Interviewer: The target is an SH3 domain-containing protein from Micrococcales: MAIEQVPLREQAHSLGPAQYGTPVHQAAEPLPVSAWIHTRTGHHHVVGVAVAWTSKAARIRYTDDHGREGYAWVWANAVTRR

The starting binder is a nanobody: QVQLQESGGGLVQAGGSLRLSCAASGTIVSKNIMGWYRQAPGKQREWVAGILPSGITNYADFVKGRFTISRDNAKNTVFLQMNSLKPEDTAVYYCNRERGIFEDNPAPWGKGTQVTVSS

Computed backbone of the complex, before any changes:
């Protein structure tokens, strides 16, 4: 069963490689988190998992208000472990 | 050894204002997500407002437009300005540092500060 994906124009703004840096550590198991993301409609608190991280950032797989799946790199200091 | 000390609560008439303060030690408020929470008798603690290291703020719907979270980084202190208070806002108010992605343990809760709004 496929999970609907967040459309491009509604996706969270994501950090690029120059911002999130190296080394990138892939999560052995997704880490439950909540995070603040930025979309075209403002800042939103979302629930999800961290799937990768660096010393300063994390890649979040989140579910939006419509049950759709999205991804974004966000600063670690915008992420809370659940 | 994170310590959080809330103050500024009290008894106020509906429509009035209060400013809460949260002095922090053992953590740097400007480098962490900081939040205000409240707990009324017989209810679960609920999130009220948050401020990110970037300075971005957000609010629960039930307080939007009435409350403002802010901080003074030099004093390592977070504030909650509460205007247009309603009897429904009566609760013990707490601040807390949210658990970061690299933190092994949540920050302990302080004692809180009582806010009582009379009709």
């Amino acid at each position: 069963m496929a999970i609907e994906q967040v459309p491009l124009r509604e996706q969270a703004h994501s950090l690029g490689p120059a911002q999130y840096g190296t080394p990138v550590h892939q999560a052995a198991e997704p880490l439950p988190v909540s995070a603040w993301i930025h979309t075209r409609t403002g800042h939103h608190h979302v629930v999800g998992v961290a799937v990768a991280w660096t010393s300063k950032a994390a890649r979040i797989r989140y579910t939006d208000d419509h049950g759709r799946e999205g991804y974004a790199w966000v600063w670690a200091n915008a992420v809370t472990r659940r | 050894q994170v310590q959080l000390q809330e103050s500024g609560g009290g008894l106020v008439q509906a429509g009035g204002s209060l400013r809460l303060s949260c002095a922090a030690s053992g953590t740097i408020v400007s480098k962490n997500i900081m939040g205000w929470y409240r707990q009324a008798p017989g209810k679960q603690r609920e999130w009220v407002a948050g401020i990110l290291p970037s300075g971005i703020t957000n609010y629960a719907d039930f307080v939007k437009g009435r409350f403002t979270i802010s901080r003074d980084n030099a004093k390592n202190t977070v504030f909650l300005q509460m205007n247009s208070l309603k009897p429904e806002d009566t609760a013990v108010y707490y601040c807390n540092r949210e658990r970061g992605i690299f933190e092994d343990n949540p920050a302990p809760w302080g004692k809180g500060t009582q806010v009582t709004v009379s009709s």

How does it sit on the target?

Designer: The structures and binding changes here are all computational predictions, not measurements. Numbering runs sequentially along each chain, without an antibody scheme.

The binder's CDR1 loop places I33 against target N77, A78 and V79. In CDR2, L52 meets target W36 and A78, P53 meets N77, and I56 meets H43, while N58 lies against W36 and hydrogen-bonds to the backbone of H43. In CDR3, E98 hydrogen-bonds to target T80, and the backbones of R99 and E103 bond to target R81. Binder I101 rests on target L31, A76 and V79, and its neighbour F102 on S55 and A76.

Interviewer: What does I101V do in the binder's CDR3?

Designer: Predicted affinity falls. Isoleucine touches the nonpolar target residues L31, A76 and V79, and valine is a carbon shorter. The mutant has no reliable pose, so poorer coverage of that patch is only an inference.

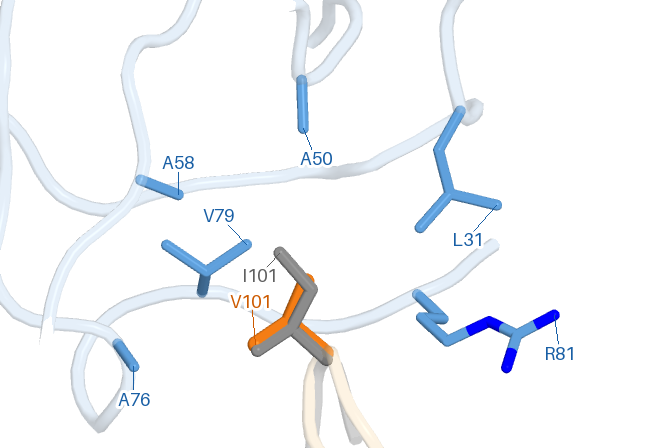
I101V with target L31, A76 and V79, showing the old side chain in gray, the new one in orange and target residues in blue. These views use one predicted model apiece and draw its polar contacts as dashes; only those that persist from model to model count as bonds in the text.

Interviewer: And I33W, in CDR1?

Designer: It underperforms in silico by a wide margin. Binder I33 fits against target N77, A78 and V79, where a bulky indole may have too little room. The prediction does not settle where tryptophan goes.

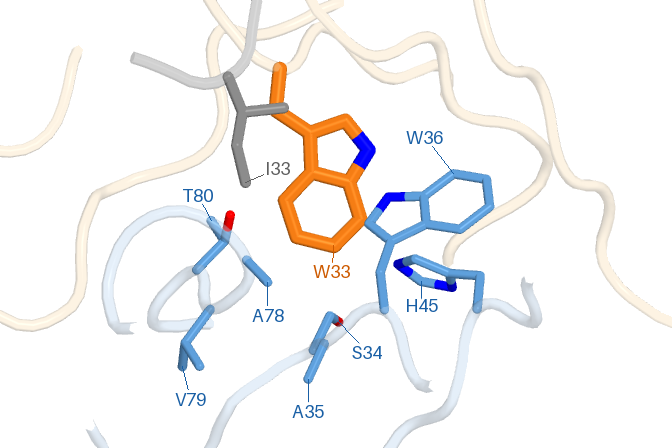
I33W with target W36, A78, V79 and T80.

Interviewer: How does N58L fare in CDR2?

Designer: Predicted affinity is essentially unchanged, so the starting design remains the incumbent. Leucine gives up asparagine's hydrogen bond to the target H43 backbone but lies against both W36 and H43, while binder L52 loses touch with target A78. Nonpolar contact may roughly repay those losses.

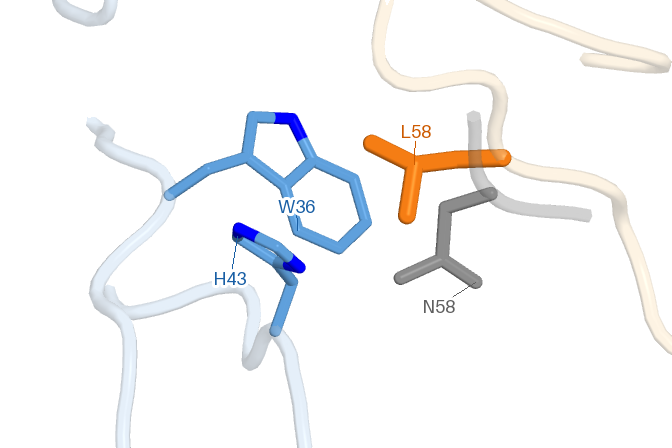
N58L beside target W36 and H43.

Interviewer: What about E98S in CDR3?

Designer: This mutant underperforms the incumbent in silico. Glutamate both touches and hydrogen-bonds to target T80. Serine can also form hydrogen bonds, but it is shorter and uncharged. Either difference could matter, and there is no dependable structure to separate them.

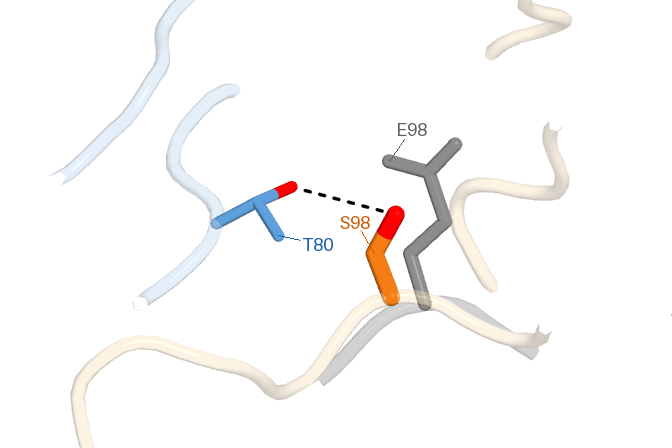
E98S beside target T80.

Interviewer: What happens with I101P?

Designer: Predicted affinity falls steeply, and the binding geometry is uncertain. Proline probably cannot match isoleucine's reach toward target L31, A76 and V79. Its ring also restricts the backbone, which may distort CDR3.

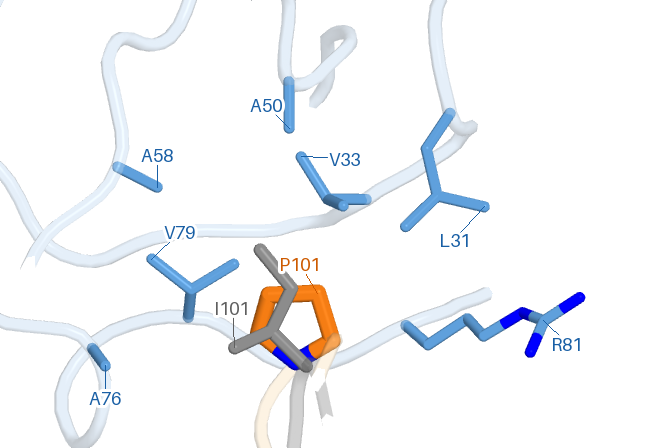
I101P with target L31, A76, V79 and R81.

Interviewer: And reversing a CDR3 charge, with R99E?

Designer: There is a large fall in predicted affinity. Binder R99 lies against target R81, with a hydrogen bond between their backbones and their positive charges close together. Glutamate would seem to relieve that repulsion, so the charge pairing does not explain the result, and the mutant offers no trustworthy pose to examine.

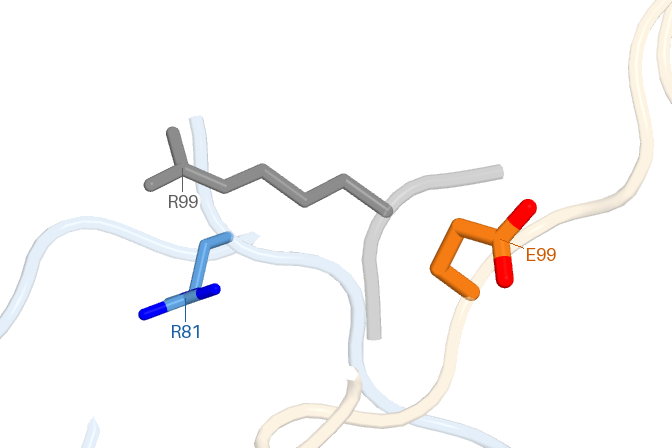
R99E beside target R81.

Interviewer: Further along that loop, how does F102Q compare?

Designer: It underperforms in silico. The phenyl ring rests on target S55 and A76, whereas glutamine cannot be placed with confidence. A flexible, polar side chain plausibly covers those small residues less well than a flat ring does.

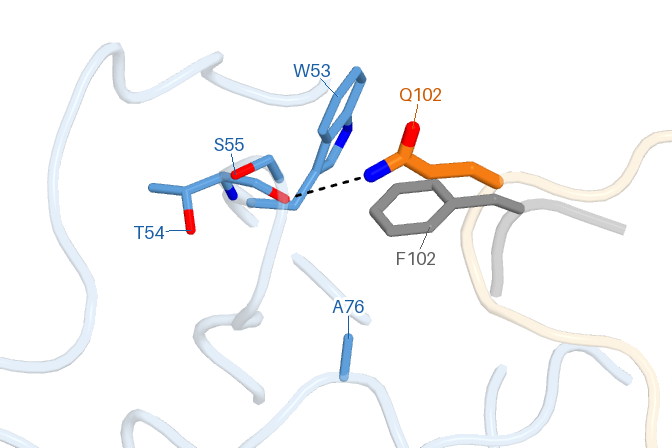
F102Q with target W53, T54, S55 and A76.

Interviewer: What comes of L52F in CDR2?

Designer: Predicted affinity falls sharply. Leucine sits against target W36 and A78. Phenylalanine is also hydrophobic, so its size or shape is the likelier problem, although the modelled complex is too uncertain to show a clash.

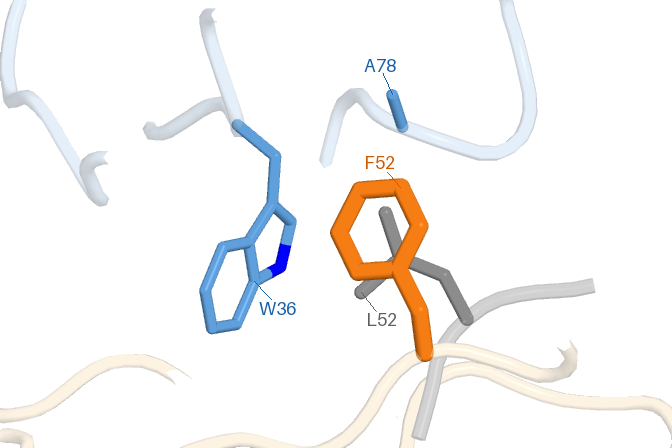
L52F beside target W36 and A78.

Interviewer: What is the effect of I101E?

Designer: The mutant underperforms badly in silico and has no well-defined pose. It puts a carboxylate where isoleucine meets target L31, A76 and V79. Burying a charge among nonpolar side chains means stripping away water with little in return, which may account for the loss.

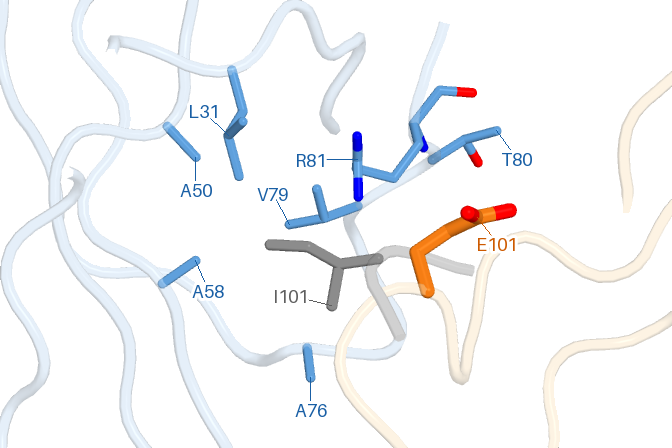
I101E with target L31, A76, V79 and R81.

Interviewer: Back in CDR1, what does I33M do?

Designer: Predicted affinity falls, leaving the starting design as the incumbent. Methionine keeps contact with target A78 and V79 but loses N77, and binder E98 loses its hydrogen bond to target T80. The compact, branched isoleucine may suit this spot better than a longer, flexible chain.

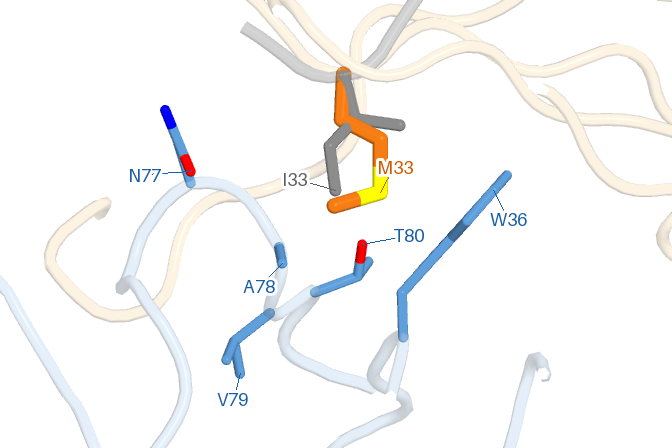
I33M with target N77, A78, V79 and T80.

Interviewer: How about G100R, in CDR3?

Designer: Predicted affinity rises, and this mutant becomes the incumbent. Direct contacts do not explain why, since arginine, like glycine, only grazes target V79 and R81. Binder E98 even loses its hydrogen bond to target T80, and binder I101 and F102 both leave target A76. I101 now rests on target V33 and V79, with a backbone hydrogen bond to R81. Replacing a flexible glycine may favor a different loop shape.

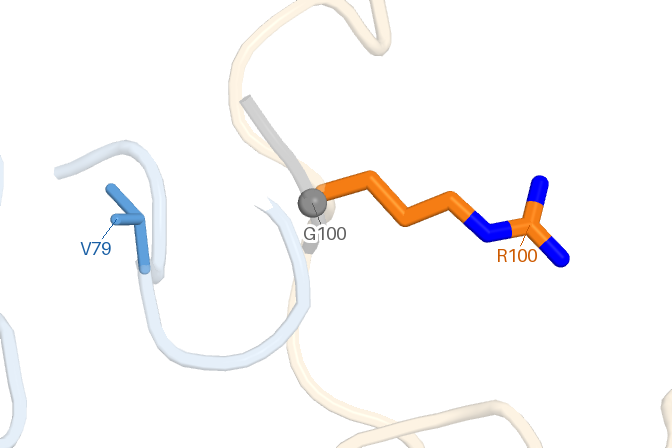
G100R beside target V79.

Interviewer: With G100R carried forward, what does I101P do?

Designer: It underperforms the new incumbent severely in silico, with no credible placement. Proline probably covers target V33 and V79 less well than isoleucine. It also lacks an amide hydrogen and constrains the loop, which could disturb the backbone bond to target R81.

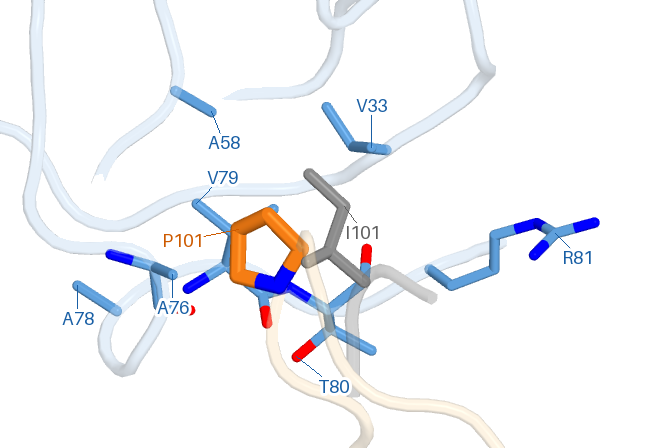
I101P laid onto the earlier design's pose, with target V33, V79 and R81.

Interviewer: And I33R on the G100R background?

Designer: Predicted affinity falls a long way. Arginine's position is unresolved, but it brings length and charge to the spot where isoleucine meets target N77, A78 and V79. Together with tryptophan and methionine, it suggests that this site prefers a compact nonpolar residue.

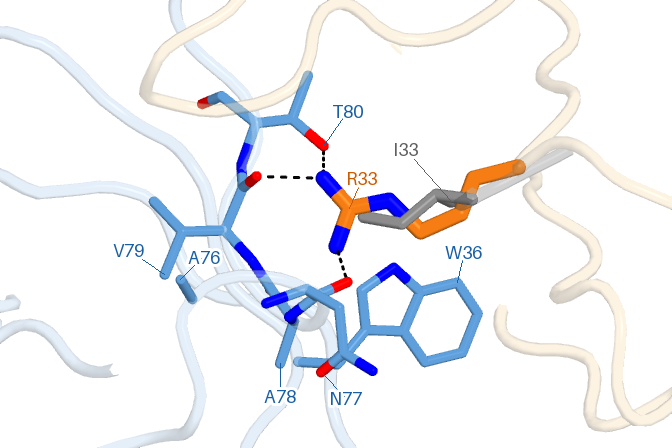
I33R with target W36, N77, A78 and V79.

Interviewer: What does E98N give?

Designer: A large fall in predicted affinity, with no clear pose. In the incumbent, binder E98 touches target T80 without a hydrogen bond, so its value apparently goes beyond that bond. Asparagine and serine are both shorter and neutral, which again points to reach or charge.

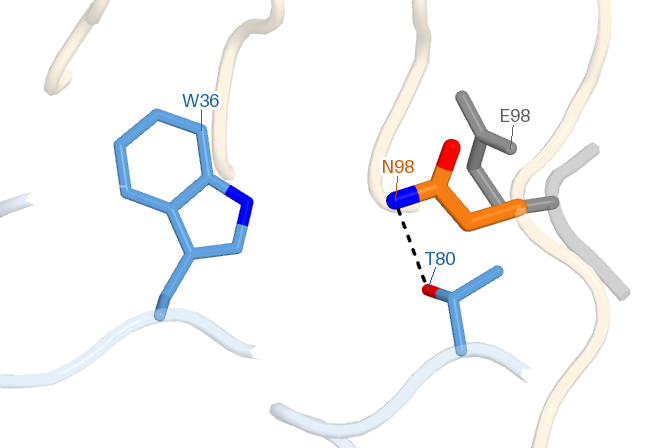
E98N with target W36 and T80.

Interviewer: How does I101F fare?

Designer: It strongly outperforms the incumbent in silico and is kept alongside G100R. Phenylalanine retains isoleucine's contacts with target V33 and V79 and the backbone bond to R81, while also lying against A50, W53, A58 and R81. The ring seems to fill a largely hydrophobic pocket that isoleucine only partly occupies, consistent with the losses for valine, proline and glutamate. Elsewhere, binder framework residue W47 gains contact with target H45, while binder I33 leaves N77 and V79, and binder L52 leaves A78.

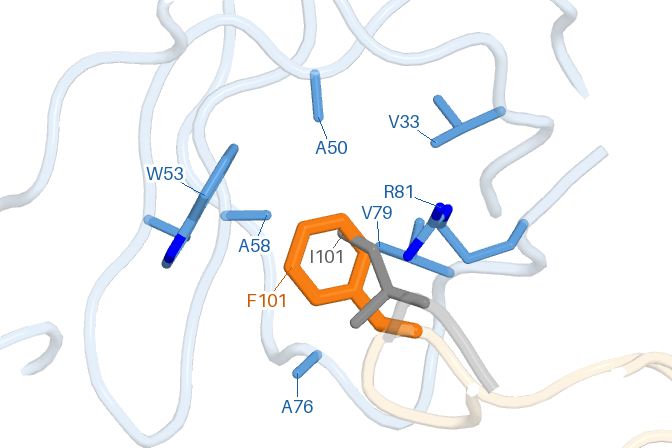
I101F with target V33, A50, W53, A58, V79 and R81.

Interviewer: What about adding G50Y, in CDR2?

Designer: Predicted affinity falls heavily, so the glycine stays. Tyrosine presses against target W36, which glycine only brushes. Binder I33 and P53 also gain contact with target N77, and binder F101 with L31. However, binder W47 loses target H45, binder I56 loses W36, and binder N58 loses its hydrogen bond to the H43 backbone. The added bulk may wedge this side of the interface open.

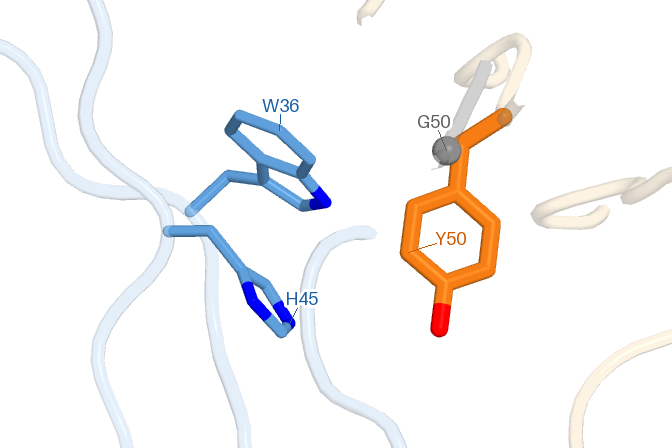
G50Y with target W36 and H45.

Interviewer: Which design is best overall?

Designer: G100R/I101F, which far outperforms the starting design in silico, with moderate confidence in its predicted interface. Its sequence is: QVQLQESGGGLVQAGGSLRLSCAASGTIVSKNIMGWYRQAPGKQREWVAGILPSGITNYADFVKGRFTISRDNAKNTVFLQMNSLKPEDTAVYYCNRERRFFEDNPAPWGKGTQVTVSS

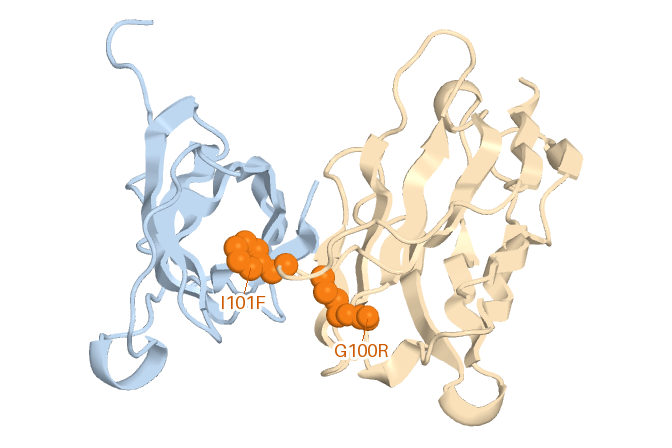
The whole final complex, with the target pale blue, the binder pale orange and the G100R/I101F side chains as orange spheres.

Interviewer: So what does this target want from a binder?

Designer: The predictions favor phenylalanine at binder position 101, reaching into the pocket formed by target V33, A50, W53, A58, V79 and R81. Around it they favor glutamate at 98 against target T80, arginine at 99 along R81, and phenylalanine at 102 against W53, S55 and A76. Arginine is preferred to glycine at 100, possibly through loop shape.

Beside target W36 and A78, they favor keeping the binder's isoleucine at 33, leucine at 52 and glycine at 50. Binder W47 and I56 also make contacts there, though no substitution tests them, and position 58 accepts asparagine or leucine.

They argue against added bulk at binder positions 33, 50 and 52, shorter neutral residues at 98, glutamate at 99, glutamine at 102, and valine, proline or glutamate at 101.